# Dressing a nanobody loop for an EthD-domain protein

The target in this talk was an EthD domain-containing protein from Chloroflexota, and the sequence shown may be only one domain of it. The binder was a nanobody of 122 residues. The structures and the binding outcomes alike were computed by a prediction model: reasonable estimates, presumably, but not measurements.

Target sequence: MARISPGAARHMYKMIFGAKRKAGMSRDEFGRYWTTTHADKARKVPGIKRYVINLAPDLSGSGREMAYDGFAEAWFETEEDMRASNRSPELRIVLDDEPNLFDLSTRFSVIVQEHVIIE

Starting nanobody: QVQLQESGGGLVQAGGSLRLSCAASGSTISNYNVGWYRQAPGKEREFVATIFKGGGTYYADSVKGRFTISRDNAKNTVYLQMNSLKPEDTAVYYCAVGFFVGYLGPDFYYYWGQGTQVTVSS

Numbering runs sequentially along each chain, not by an antibody scheme. In the starting model, the nanobody sat mainly on its long CDR3 loop. Binder F100 lay against target M15, S109, V110 and I111, on the strands. Binder D107 paired its negative charge with target R83 and R87, on a helix. Binder F108, Y110 and Y111 covered the helical surface from M82 to D96. Outside CDR3, binder K53 in CDR2 and N31 in CDR1 reached the target's 104–107 stretch, and Q1 touched D96. This was the first parent sequence.

## F to D at position 99

The first candidate changed binder F99, in CDR3, which had rested against target R107. Affinity was predicted to show no real departure from the parent sequence, which stayed in place. The new D99 formed a salt bridge with R107 and hydrogen bonds with S109, while Y110 lost its hydrogen bond to N86. Probably the charge pairing made up for the lost aromatic ring.

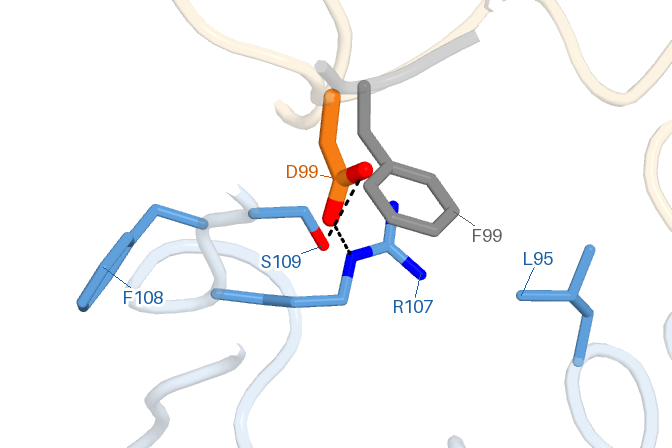
Close-up of F99D, with the old side chain in gray, the new one in orange, and target residues L95, R107, F108 and S109 in blue. Only one of the repeated predictions is pictured each time, with dashes for its possible hydrogen bonds; only those that persist from model to model count as bonds in the text.

## F to P at position 100, with Y to T at position 110

Two CDR3 substitutions came together here. F100 had filled the greasy patch around target M15, V110 and I111; Y110 had lain on N86, L91 and L95 and hydrogen-bonded to N86. The interface was likely far worse than the parent sequence's, so neither change was kept. The model found no reliable placement, leaving no new contacts to describe. Both substitutions removed an aromatic ring, a likely problem, but the pair cannot say which loss mattered more.

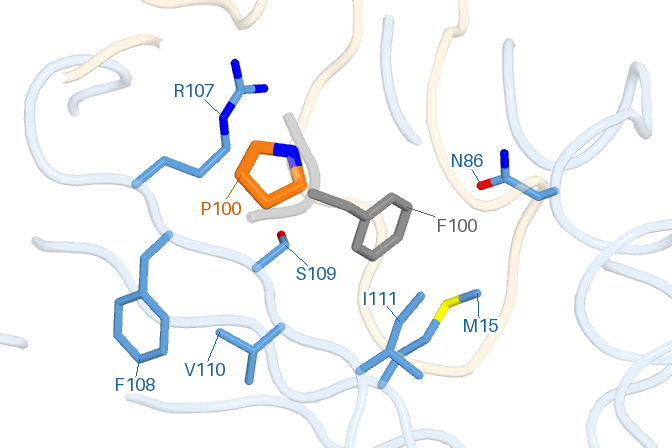
F100P laid onto the earlier design's pose, near target residues M15, N86, R107, F108, S109, V110 and I111.

## K to R at position 53

Binder K53, in CDR2, had used its side chain to hydrogen-bond to the backbone of target L104, S105 and R107. With arginine there, affinity would probably increase, and the candidate became the parent sequence. R53 kept the bonds to S105 and R107 but not the one to L104. Elsewhere, the backbone of binder L104 gained a hydrogen bond to target R83, and binder F108 reached N86. Arginine preserved the positive charge, but the contacts at 53 do not themselves explain a gain.

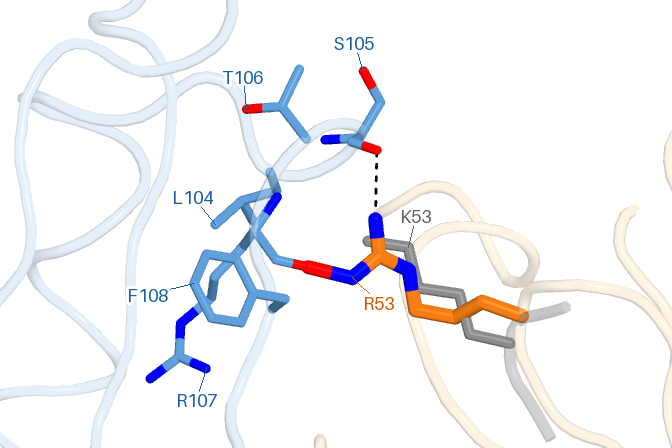
Close-up of K53R with target residues L104, S105, T106, R107 and F108.

## V to E at position 101

In the new parent sequence, binder V101, in CDR3, had no steady contact with the target. The predicted affinity was an improvement over the parent sequence, and E101 was carried forward. The glutamate itself only came near target S109. The visible gains were at the far end of the interface, where Q1 picked up hydrogen bonds to L95, D96 and R107. How a change at 101 would bring those about is not clear from the contacts.

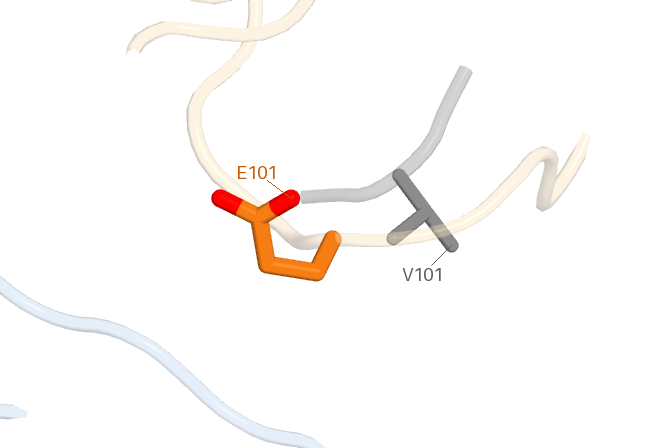
Close-up of V101E, where no target residue is close enough to be drawn.

## N to L at position 31

Binder N31, in CDR1, had sat against target L104 and S105. The interface was likely equal to that of the parent sequence, which stayed unchanged. L31 touched the same two residues, and binder Y111 added contact with D96. Trading a polar side chain for a greasy one of similar size apparently made little difference at this spot.

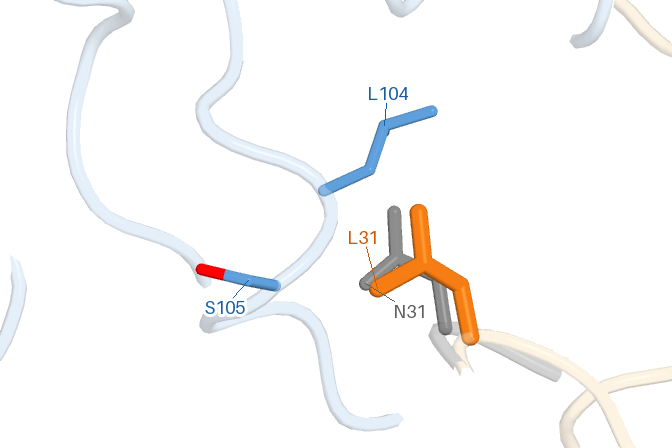
Close-up of N31L with target residues L104 and S105.

## F to V at position 108

Binder F108, in CDR3, had spread over target M82, R83, N86 and I111. With valine, affinity would probably decrease, and by a wide margin; the substitution was dropped. No dependable pose came out of the model. Valine is much smaller and has no ring, so it probably could not cover the same surface.

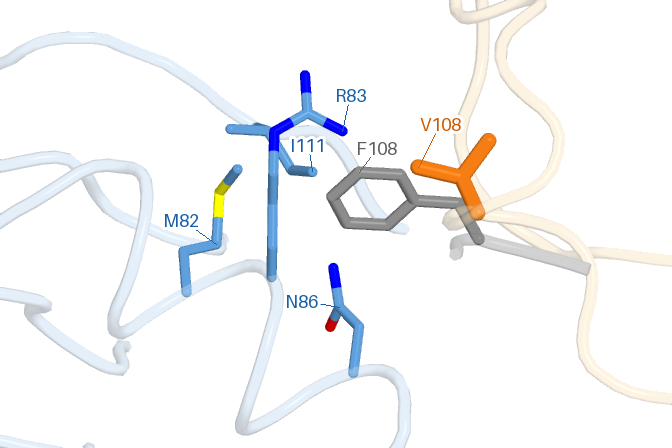
Close-up of F108V with target residues M82, R83, N86 and I111.

## F to W at position 100, with D to G at position 107

This candidate changed two CDR3 contacts: F100, on the patch formed by target M15, S109, V110 and I111, and D107, which held salt bridges to R83 and R87. Predicted affinity fell far below the parent sequence's, and both substitutions were set aside. Again the model gave no trustworthy placement. Glycine has no charge to offer the two arginines, which may well have hurt, but the larger tryptophan could also share the blame.

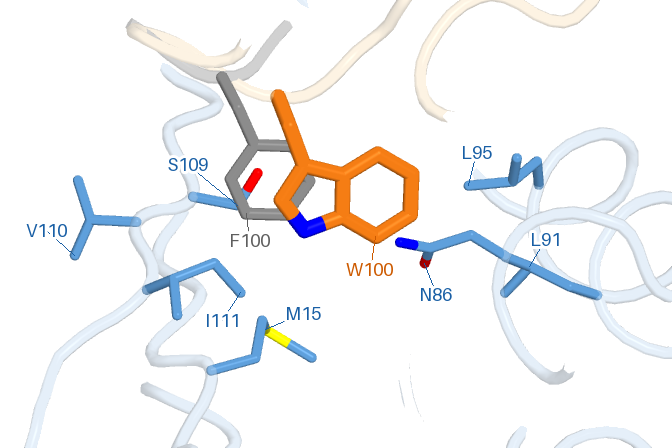
Close-up of F100W with target residues M15, N86, L91, L95, S109, V110 and I111.

## N to S at position 31, with Y to Q at position 110

N31 had touched target L104 and S105, while Y110 had covered N86, L91 and L95 and hydrogen-bonded to N86. The interface was likely much worse than the parent sequence's, which remained. S31 kept only L104, Q110 kept only L95, and Q1 lost its side-chain hydrogen bonds. Glutamine is polar but has no ring, a plausible reason for the thinner contact at 110. The pair does not isolate it.

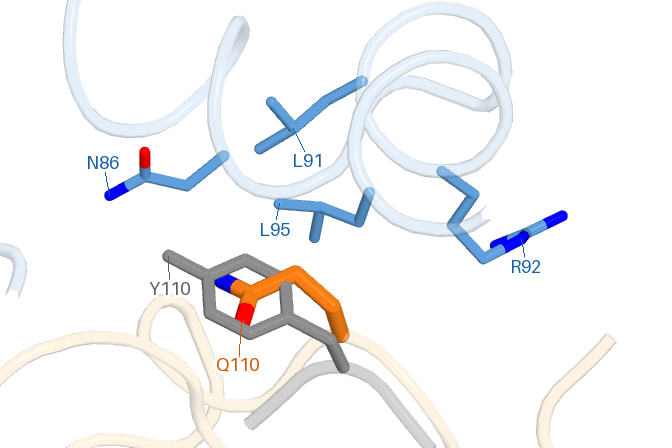
Close-up of Y110Q with target residues N86, L91, R92 and L95.

## F to D at position 99, with F to W at position 108

F99 had rested on target L95, R107 and S109, and F108 on M82, R83, N86 and I111. With both changed, affinity would probably decrease sharply, and the parent sequence held. Yet D99 formed its salt bridge with R107, and W108 touched everything F108 had. F99D alone had looked neutral in the starting sequence, which casts suspicion on the bulkier tryptophan, though the background had since changed. The local contacts do not settle it.

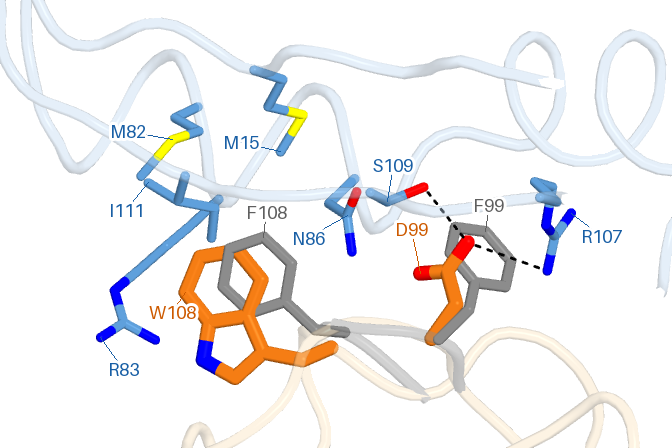
Close-up of F108W and F99D with target residues M15, M82, R83, N86, R107, S109 and I111.

## E to H at position 101, with Y to F at position 110

E101 had only approached target S109; Y110 had its ring on N86, L91 and L95 and a hydrogen bond to N86. Predicted affinity showed a steep decline from the parent sequence, and neither change was kept. H101 made no steady contact. F110 covered the same three residues but lost the hydrogen bond, since phenylalanine has no hydroxyl. That loss may have counted, though the histidine came along with it.

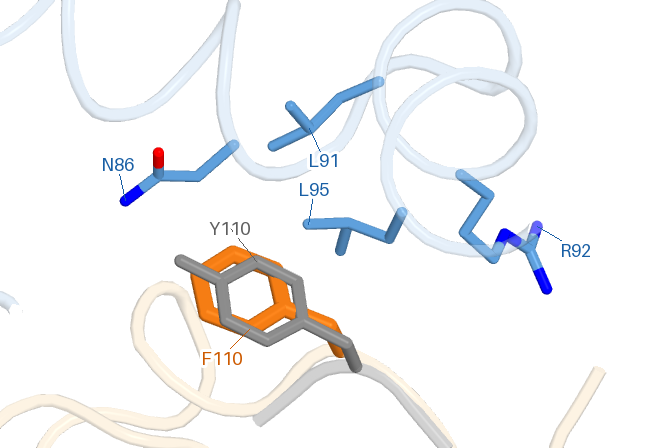
Close-up of Y110F with target residues N86, L91, R92 and L95.

## R to K at position 53, with L to V at position 104

Here R53 had hydrogen-bonded to the backbone of target R107, with its like charge close by, and binder L104 had offered a backbone hydrogen bond to R83. The interface was likely equal to that of the parent sequence, which was retained. K53 kept its bond, V104 lost contact, and Y103 gained I111. Lysine carries the same charge as arginine, which may be why little changed.

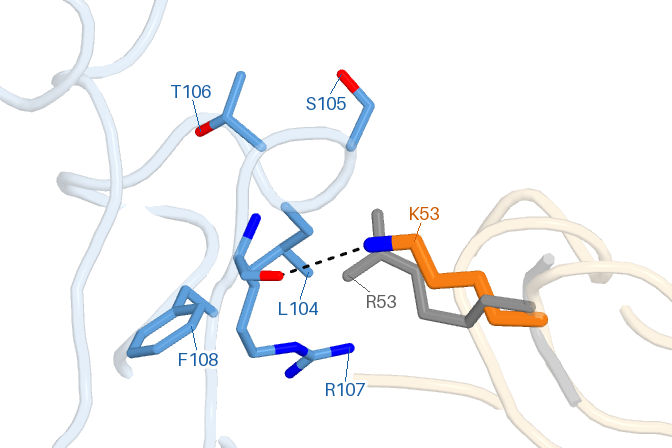
Close-up of R53K with target residues L104, S105, T106, R107 and F108.

## R to K at position 53

The next candidate made the lysine substitution alone, replacing the R53 that had bonded to the backbone of target R107. Affinity would probably stay put, and so did the parent sequence. K53 now only grazed S105 and R107. The hydrogen bond from position 53 was therefore probably not decisive in this background.

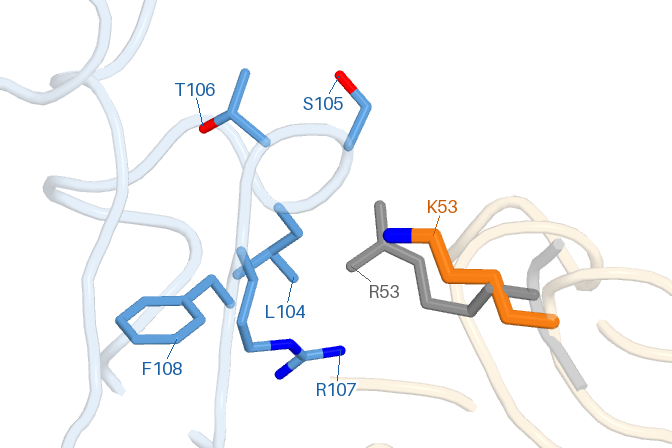
Close-up of R53K alone with target residues L104, S105, T106, R107 and F108.

## Y to S at position 110

This time Y110 changed by itself, giving up its cover over target N86, L91 and L95 and its hydrogen bond to N86. Predicted affinity dropped far below the parent sequence's, and the serine was rejected. S110 merely skimmed N86, R92 and L95, and Q1 lost contacts as well. Serine keeps a hydroxyl but is small, so the missing ring is the likely reason.

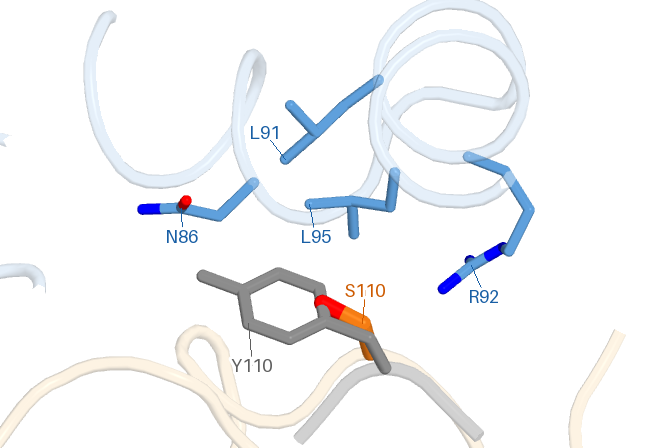
Close-up of Y110S with target residues N86, L91, R92 and L95.

## Y to K at position 111

Binder Y111, in CDR3, had lain against target R92 and hydrogen-bonded to D96. The interface was likely far worse than the parent sequence's, which stayed. K111 did form a salt bridge with D96 but gave up the contact with R92. An attractive charge pair apparently could not replace the aromatic ring.

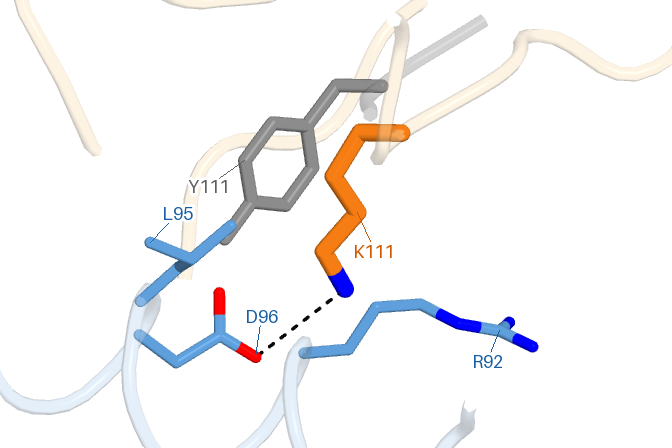
Close-up of Y111K with target residues R92, L95 and D96.

## R to Y at position 53

R53 had bonded to the backbone of target R107. With tyrosine, affinity would probably decrease, plainly though not drastically, and the parent sequence was kept. Y53 made only marginal contact with R107 and F108 of the target. Lysine had also made weak contact here without a penalty, so the rigid ring itself may have suited the site poorly.

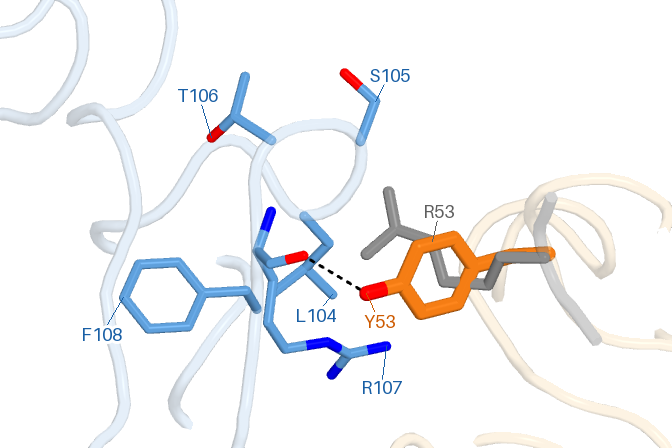
Close-up of R53Y with target residues L104, S105, T106, R107 and F108.

## Y to F at position 111

Y111 had combined contact with target R92 and a hydrogen bond to D96; phenylalanine removed only the hydroxyl. Predicted affinity nevertheless showed a very large decline from the parent sequence, which remained. No reliable pose emerged. The likely reason is the lost hydrogen bond to D96.

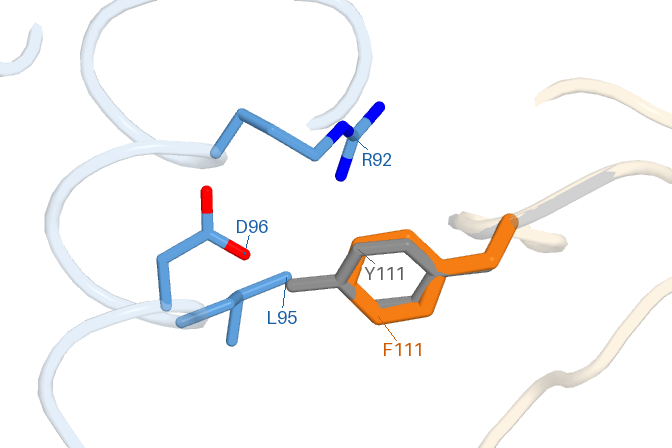
Y111F laid onto the earlier design's pose, near target residues R92, L95 and D96.

## N to Y at position 31, with G to D at position 105

N31 had touched target L104 and S105, while G105, in CDR3, had no steady contact. The interface was likely better than the parent sequence's, and both substitutions were carried forward. Y31 met the same two residues, and D105 formed a salt bridge with target R83. That new charge pair is a reasonable explanation, but the two changes were not tested apart.

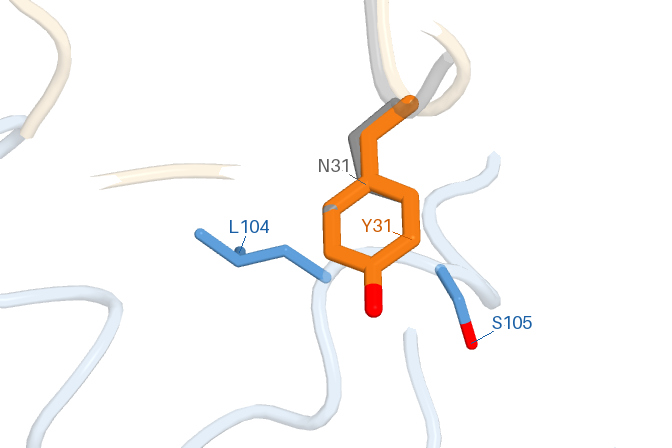
Close-up of N31Y with target residues L104 and S105.

## T to K at position 28, with I to V at position 29

Neither T28 nor I29, both in CDR1, had touched the target. Affinity would probably stay put, and the parent sequence did not change. K28 and V29 made no steady contact either, which fits a neutral result.

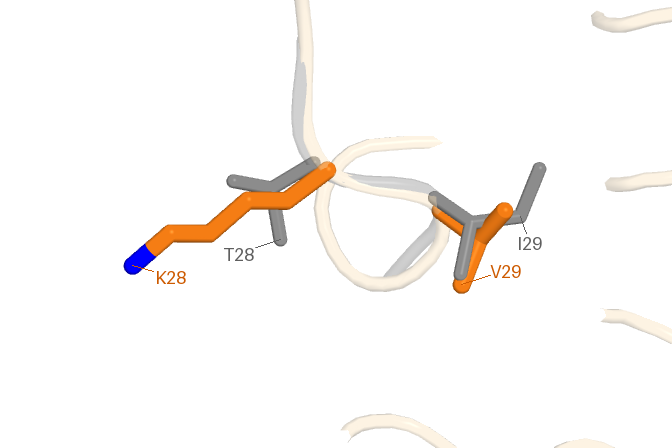
Close-up of T28K and I29V, where no target residue is close enough to be drawn.

## The final design

The best design was therefore the parent sequence carrying N31Y, K53R, V101E and G105D. It was predicted to bind far better than the starting nanobody, with a confidently modelled interface.

Final nanobody: QVQLQESGGGLVQAGGSLRLSCAASGSTISYYNVGWYRQAPGKEREFVATIFRGGGTYYADSVKGRFTISRDNAKNTVYLQMNSLKPEDTAVYYCAVGFFEGYLDPDFYYYWGQGTQVTVSS

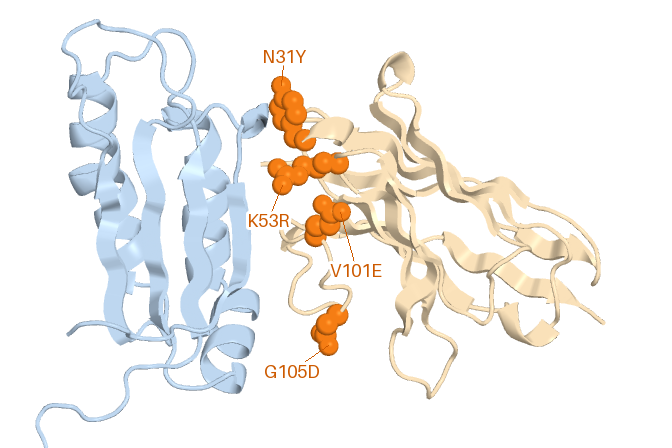
The whole final complex, with the target in pale blue, the binder in pale orange, and the side chains that differ from the start as orange spheres.

## What this target wants from a binder

The predictions favor a CDR3 built around aromatic residues and acids. Binder positions 110 and 111 call for tyrosine. At 110, serine alone was far worse, and threonine, glutamine and phenylalanine appeared only in poor pairs. At 111, lysine and phenylalanine each failed alone, which suggests that the ring and the hydroxyl both matter beside target R92 and D96.

Position 108 favors phenylalanine: valine looked too small, and tryptophan is doubtful. Phenylalanine at 100 suits the greasy patch around M15, V110 and I111, though its replacements were tried only alongside other changes.

Target R83 and R87 invite negative charge. Aspartate at 107 met both, and aspartate at 105 added a partner for R83, with its benefit still tied to tyrosine at 31. Glycine at 107 is best avoided, with the caution that it was tested only in a pair.

Elsewhere there is more freedom. Position 53 accepts arginine or lysine but not, it seems, tyrosine. Position 31 tolerates leucine, and 99 accepted aspartate in the starting sequence. Glutamate at 101 was favored over valine for reasons the contacts leave open.